# Mutating a nanobody against the ribonuclease P protein component

The target was the ribonuclease P protein component from Tsuneonella.

Target sequence: MTVQTIRKRADFLAANRGVRVARPGFILLAHPNGGRGKRFGITVTKRVGNAVVRNRMKRRFRELLRDALPSEGLADHDHVLIGRDGGIERDFSALREELGVALARAAKGQGDPPRRRARNR

Starting nanobody, numbered sequentially along the chain: QVQLQESGGGLVQAGGSLRLSCAASGRTDDILATGWFRQAPGKEREFVAAIFDVFDEIKYVDSVKGRFTISRDNSKNTVYLEMNSLKPEDTAVYYCGASDRLLGDMSRPKEYKYWGQGTQVTVSS

The two are predicted to dock like this:
């Protein structure tokens, strides 16, 4: 099964209507796309760093999604990762585990904020 | 929780310049867009300028295009509004707002979750 990329800004914005799961390294948005198969998009906040840092994060997240989505992705959904500060040089296997948890939660419709959260926990 | 603090307002003569700052603290990695709005006495809060934190997209209200510039300092969690060629009509309390969502319309105050206390800009003729 081929996992395609989201190119248009309008499709990134539409993902806001979907399930949102925030993790230290990224925010996952998962949104039904009307039968267009599994797709993904990546953007990173400018707070992450300069273009070199942001492009490295995009490359790592692309590898992450291509590894996870074939088996764990939501059918006919757009999956948007928004990279954030906690993802800079974060261990790849930690990111992969976190993405798996986020995808499982999205599949159950269990987005933010059902989880309790504290800064120092 | 995101806290926003505006600064840089003041009294200036028409034709003058000011630079406003919007410093963010707290969970700043939740911010995806930052905007400047202004409110004159007896009027509704109106859009001035905004910047997406995740896209290279900047929007201005037409009345400030060419005179105002919004920018971001990645190292300081601060968004700036450089205001040049100021006119008496620019007199207002200026507010910065921030959103933790990707915005479809950056010009709508309802799209912004967090707000600062405002900074007064007064332009004398």
């Amino acid at each position: 099964m081929t996992v395609q990329t989201i190119r248009k800004r309008a499709d990134f914005l539409a993902a806001n209507r979907g399930v949102r799961v925030a993790r230290p390294g990224f925010i996952l948005l998962a949104h039904p796309n009307g039968g267009r198969g599994k797709r993904f998009g990546i953007t990173v906040t400018k707070r992450v760093g300069n273009a070199v840092v942001r492009n490295r994060m995009k490359r790592r997240f692309r590898e992450l999604l291509r590894d996870a989505l074939p088996s764990e992705g939501l059918a006919d959904h757009d999956h948007v990762l928004i990279g954030r500060d906690g993802g800079i040089e974060r261990d790849f296997s930690a990111l992969r585990e976190e993405l798996g948890v986020a995808l499982a939660r999205a599949a159950k419709g269990q987005g933010d904020p059902p989880r309790r959260r504290a800064r120092n926990r | 929780q995101v806290q926003l603090q505006e600064s840089g307002g003041g009294l200036v003569q028409a034709g003058g310049s000011l630079r406003l700052s919007c410093a963010a603290s707290g969970r700043t990695d939740d911010i995806l867009a930052t905007g400047w709005f202004r409110q004159a006495p007896g009027k509704e809060r109106e859009f001035v300028a905004a910047i997406f934190d995740v896209f290279d997209e900047i929007k201005y209200v037409d009345s400030v295009k060419g005179r105002f510039t919004i920018s971001r300092d990645n190292s300081k969690n601060t968004v700036y509004l450089e205001m040049n060629s100021l006119k008496p009509e620019d007199t207002a309390v200026y507010y910065c707002g921030a959103s933790d969502r990707l915005l479809g319309d950056m010009s709508r105050p309802k799209e912004y979750k967090y707000w600062g206390q405002g900074t007064q800009v007064t332009v004398s003729s």

All structures and binding effects here were predicted from computer-generated interfaces, and none was measured.

## Trial 1: F55→M

With F55→M, interaction with the target was predicted to be disfavoured relative to the starting design, which served as the reference. The binder's F55, in CDR2, had rested against R9 on a target helix, and the mutant could not be placed reliably. A flat aromatic ring can stack against arginine, an interaction that flexible methionine may have replaced poorly.

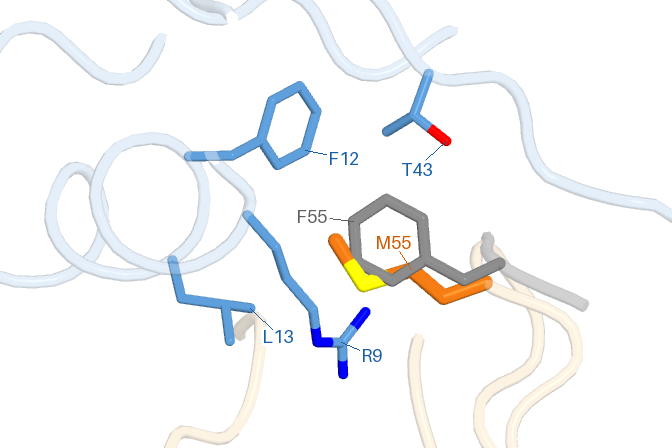
F55→M beside target R9, F12, L13 and T43, with the old side chain in gray, the new one in orange and target residues in blue. Throughout, dashed lines are the polar contacts of just the one model drawn; the text follows the consensus of the predictions, so the two can differ.

## Trial 2: L103→W

Introducing L103→W brought a decline in predicted binding. This CDR3 leucine had only grazed the target's L13 and N16, and tryptophan left the binding arrangement uncertain. Light contact need not mean spare room, and the large indole ring may have been hard to accommodate beside the helix.

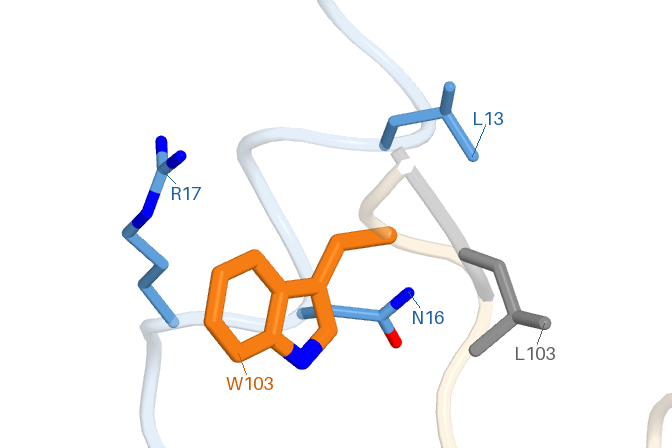
L103→W with target L13, N16 and R17.

## Trial 3: D53→T

Per the model, binding after D53→T moved downward relative to the reference. In CDR2, D53 had formed a salt bridge with target R47 and a backbone-to-backbone hydrogen bond with target K46. No dependable complex emerged with threonine, which is neutral and was probably less suited to this positively charged patch.

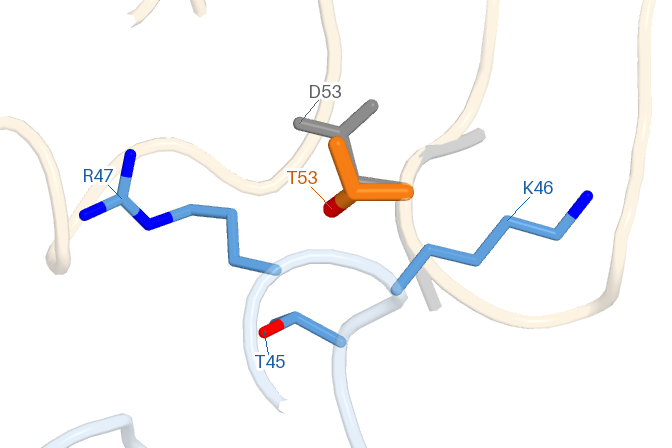
D53→T with target T45, K46 and R47.

## Trial 4: F52→W

F52→W rendered the binder less potent in the prediction. The CDR2 phenylalanine had lightly brushed target R9 and L13, and the mutant's position on the target was unresolved. Such faint contacts did not explain the result, although a larger ring could have disturbed the loop.

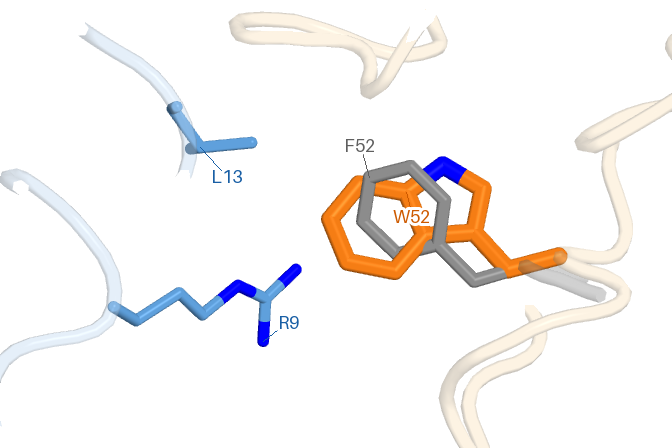
F52→W with target R9 and L13.

## Trial 5: D56→Q

The D56→Q variant's modelled engagement with the target remained roughly steady, so the reference was kept. D56 in CDR2 had lain against target K46 and formed a salt bridge with it, whereas neutral glutamine hardly reached the lysine. The binder also lost the salt bridge from D53 to target R47 and the packing of V54 against target T45. These contacts seemed dispensable here, perhaps because water competes well for exposed charges.

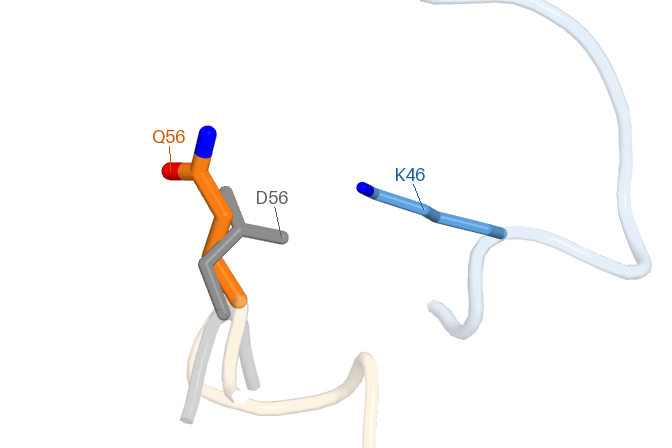
D56→Q with target K46.

## Trial 6: L102→W

Under L102→W, the predicted interaction was disfavoured. L102 in CDR3 had sat against the target's helical N16 and strand residue I82, with its backbone hydrogen-bonded to N16. Tryptophan gave no trustworthy placement. Its fused rings may have been too broad for the space between helix and strand.

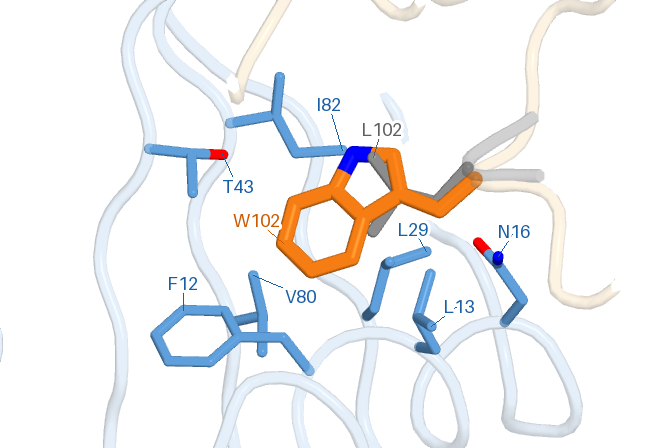
L102→W among target F12, L13, N16, L29, T43, V80 and I82.

## Trial 7: D100→S

D100→S produced a drop in computed binding. The CDR3 aspartate had made only marginal contact with target R20, and the model could not settle on a complex for serine. Losing a negative charge near arginine may have mattered, since charges attract without close packing, but the contacts alone gave little explanation.

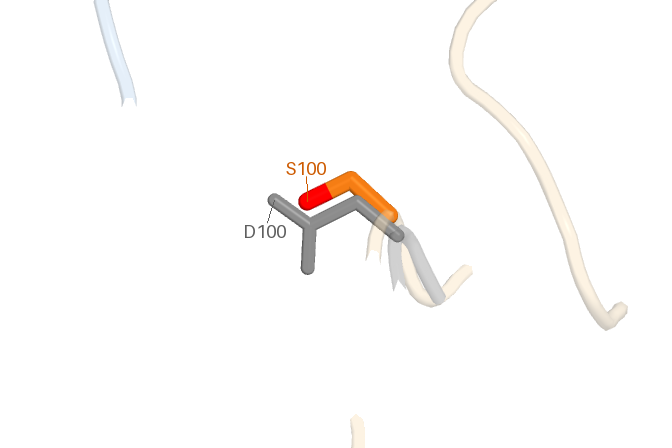
D100→S, with no target residue close enough to be drawn.

## Trial 8: V54→Q

After V54→Q, modelled binding moved downward. V54 in CDR2 had nestled against target T43, V44 and T45, and its backbone had hydrogen-bonded to T43. The mutant's binding mode was unclear. Compact, nonpolar valine probably suited this close approach better than a longer side chain with an amide needing hydrogen-bond partners.

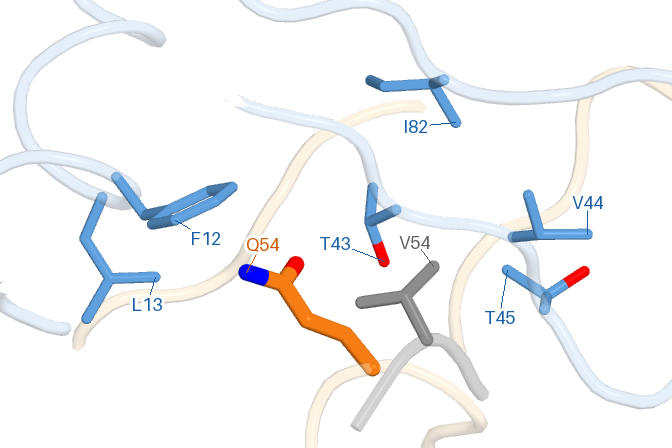
V54→Q with target F12, L13, T43, V44, T45 and I82.

## Trial 9: D29→W

D29→W left the binder a less potent partner, by prediction. D29 in CDR1 had skimmed the target's R47, R84 and D85, and the tryptophan variant had no convincing placement. A bulky, largely hydrophobic ring was plausibly a poor match for these charged neighbours.

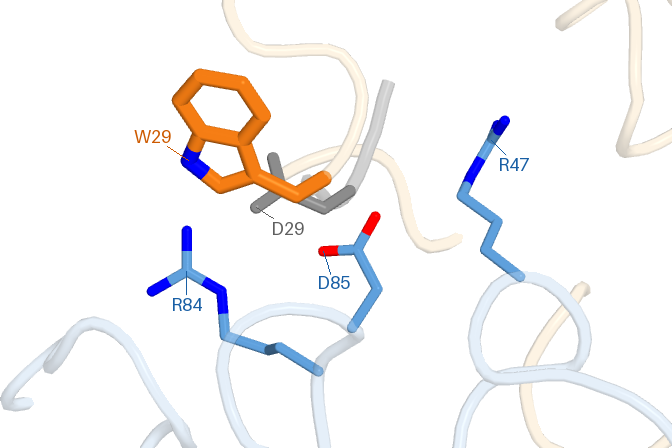
D29→W with target R47, R84 and D85.

## Trial 10: L103→F

The L103→F variant's predicted engagement faded. The binder's leucine had been at the fringe of target L13 and N16, and phenylalanine, like tryptophan before it, left the complex poorly defined. Together the results suggested that this CDR3 position had little tolerance for rigid aromatic bulk.

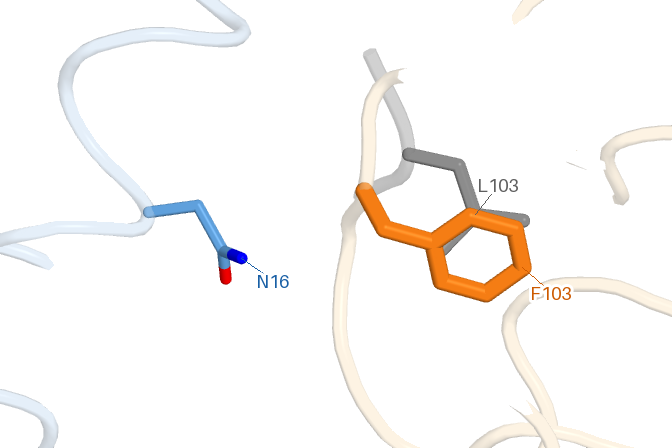
L103→F with target N16.

## Trial 11: D53→A

With D53→A, the computed interaction was disfavoured. Alanine could not reproduce the aspartate's salt bridge to target R47, and with no reliable complex, the fate of the backbone bond to target K46 was unknown. Both neutral replacements pointed to a preference for the carboxylate. Since trial 5 had lost that salt bridge at no clear cost, aspartate may also have helped shape CDR2.

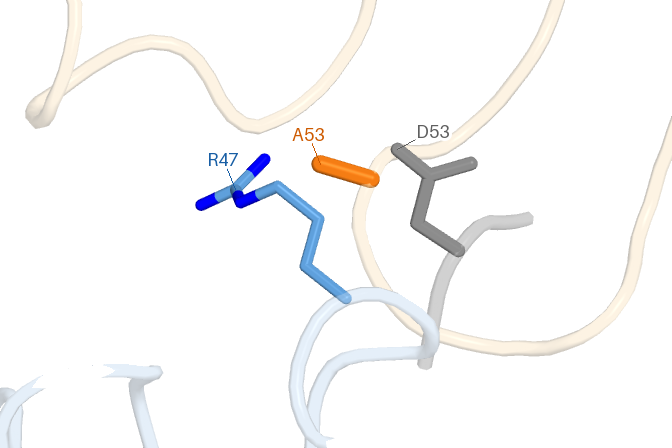
D53→A with target R47.

## Trial 12: L32→A

Introducing L32→A gave a decline in expected binding. L32 in CDR1 had made hydrophobic contact with I82 on a target strand, and the alanine variant could not be positioned with assurance. A methyl group was probably too short to cover the isoleucine.

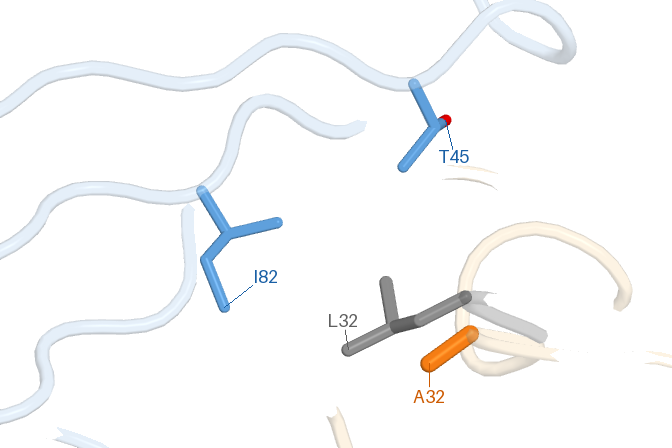
L32→A with target T45 and I82.

## Trial 13: L32→S

Per the model, L32→S sent binding downward. Serine replaced the leucine facing target I82 with a short, polar side chain, and the arrangement was again indeterminate. The alanine and serine results together implied that this position needed a nonpolar side chain with enough reach.

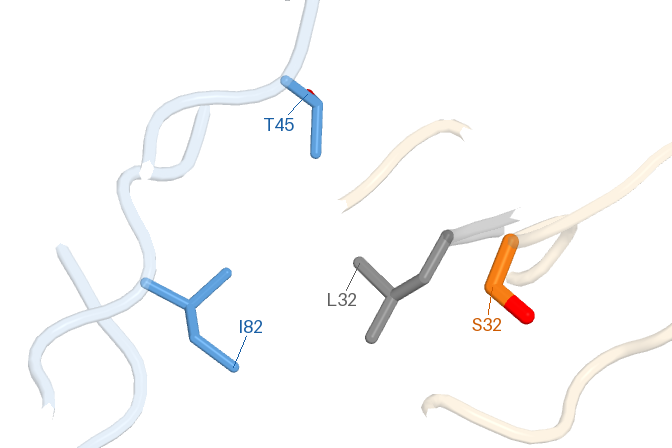
L32→S with target T45 and I82.

## Trial 14: L102→F

L102→F rendered the binder far more potent in the prediction, and this variant became the reference. Leucine had packed against target N16 and I82. Phenylalanine kept those contacts and the backbone hydrogen bond to N16, while also reaching target F12 and L13 on the helix and L29, T43 and V80 on the strands.

The binder shifted on the target, its D29 gaining a hydrogen bond to the backbone of target D85 and its V54 losing its packing against target T45. The likeliest source of the gain was the filling of a mostly hydrophobic pocket, which leucine had underfilled and tryptophan had apparently been too large to fit.

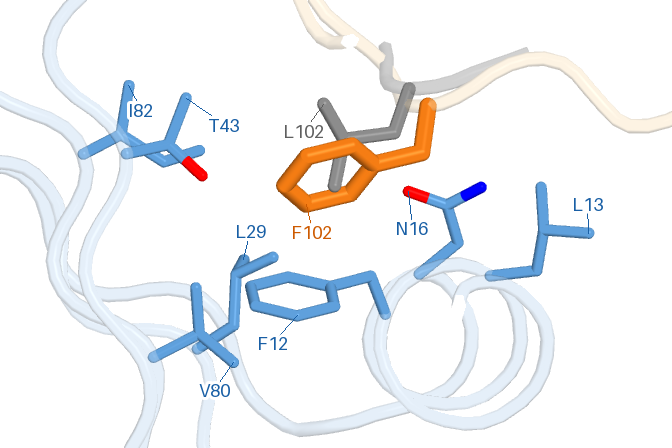
L102→F among target F12, L13, N16, L29, T43, V80 and I82.

## Trial 15: L103→F

With L103→F added to the new reference, predicted engagement faded, and the mutation was dropped. Leucine now brushed target R9 and L13, whereas phenylalanine only grazed target N16, and the binder moved. Salt bridges appeared from binder D29 to target R84 and from binder D30 to target R20, along with a backbone bond between binder D53 and target K46.

However, D29 lost its packing and hydrogen bond with target D85, and binder I31 came away from target R47. The ring seemed to push the binder into a poorer fit for which the new charge pairs did not compensate.

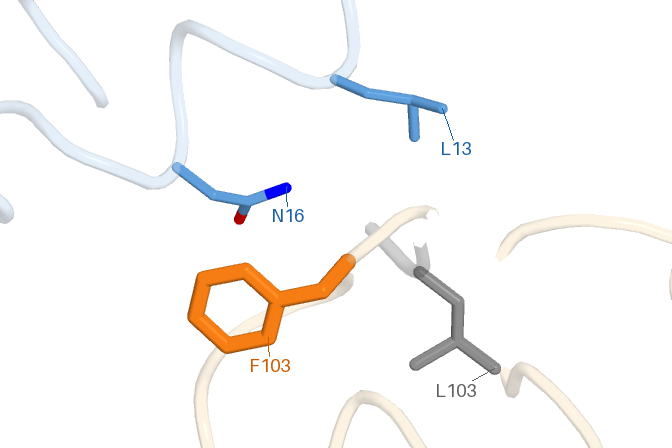
L103→F with target L13 and N16.

## Trial 16: D29→S

Under D29→S, the predicted interaction was strongly favoured, and the variant became the reference, carrying F102 forward. The binder's D29 had packed against target R84 and D85 and hydrogen-bonded to the D85 backbone, but this placed two negative side chains close together. Serine preserved the packing and the hydrogen bond without that charge. Relief of repulsion probably explained the gain, with serine staying small and polar where tryptophan had been bulky.

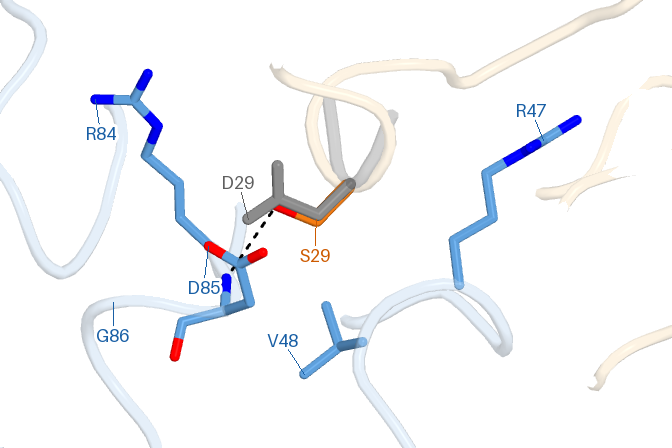
D29→S with target R47, V48, R84, D85 and G86.

## Trial 17: G104→E

Introducing G104→E brought no clear shift in predicted binding, and the reference was retained. The CDR3 glycine had scarcely met target R9 and L13, while glutamate formed a salt bridge with target R17. Binder F52 gained packing against target L13, and binder R101 settled against target R20, trading its hydrogen bond to the target backbone at N16 for one at P113. Meanwhile, binder S29 and F102 lost their packing against target R84 and T43, respectively. The gains and losses appeared to cancel.

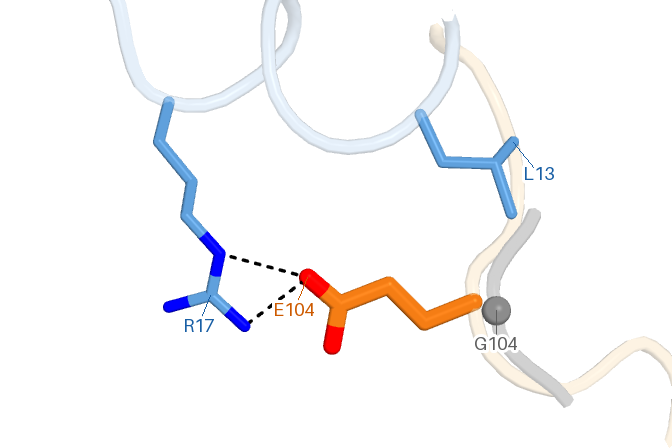
G104→E with target L13 and R17.

## The resulting design

The best design overall carried L102→F and D29→S. It was predicted to bind far better than the start, with a confidently modelled interface.

Final sequence: QVQLQESGGGLVQAGGSLRLSCAASGRTSDILATGWFRQAPGKEREFVAAIFDVFDEIKYVDSVKGRFTISRDNSKNTVYLEMNSLKPEDTAVYYCGASDRFLGDMSRPKEYKYWGQGTQVTVSS

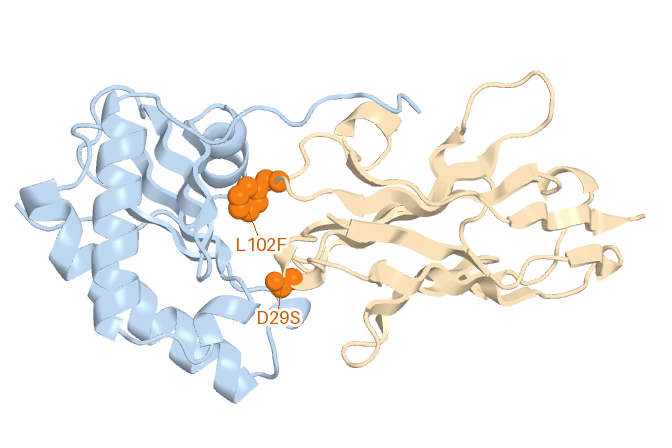
The whole final complex, with the target in pale blue, the binder in pale orange and the side chains changed from the start as orange spheres.

## What this target wants from a binder

The predictions favoured a well-fitted hydrophobic anchor: phenylalanine at binder position 102, in the pocket lined by target F12, L13, N16, L29, T43, V80 and I82. Around it, they favoured keeping the binder's L32 against target I82, compact V54 against target T43, and the phenyl rings of F52 and F55 beside target R9.

Charge had to suit its immediate neighbours. The model preferred aspartate at binder positions 53 and 100, which paired with target R47 and R20 in the final design, but small, neutral serine at position 29, beside target D85. Binder D30 and E57 also formed salt bridges, with target R84 and R9, though neither was tested. Removing a salt bridge at position 56 or adding one at 104 made little predicted difference.

The predictions argued against tryptophan at binder positions 29, 52 and 102, aromatic rings at 103, short side chains at 32, glutamine at 54 and methionine at 55. On this largely basic surface, they most rewarded filling the pocket with a ring of matching size and keeping negative charge away from target D85.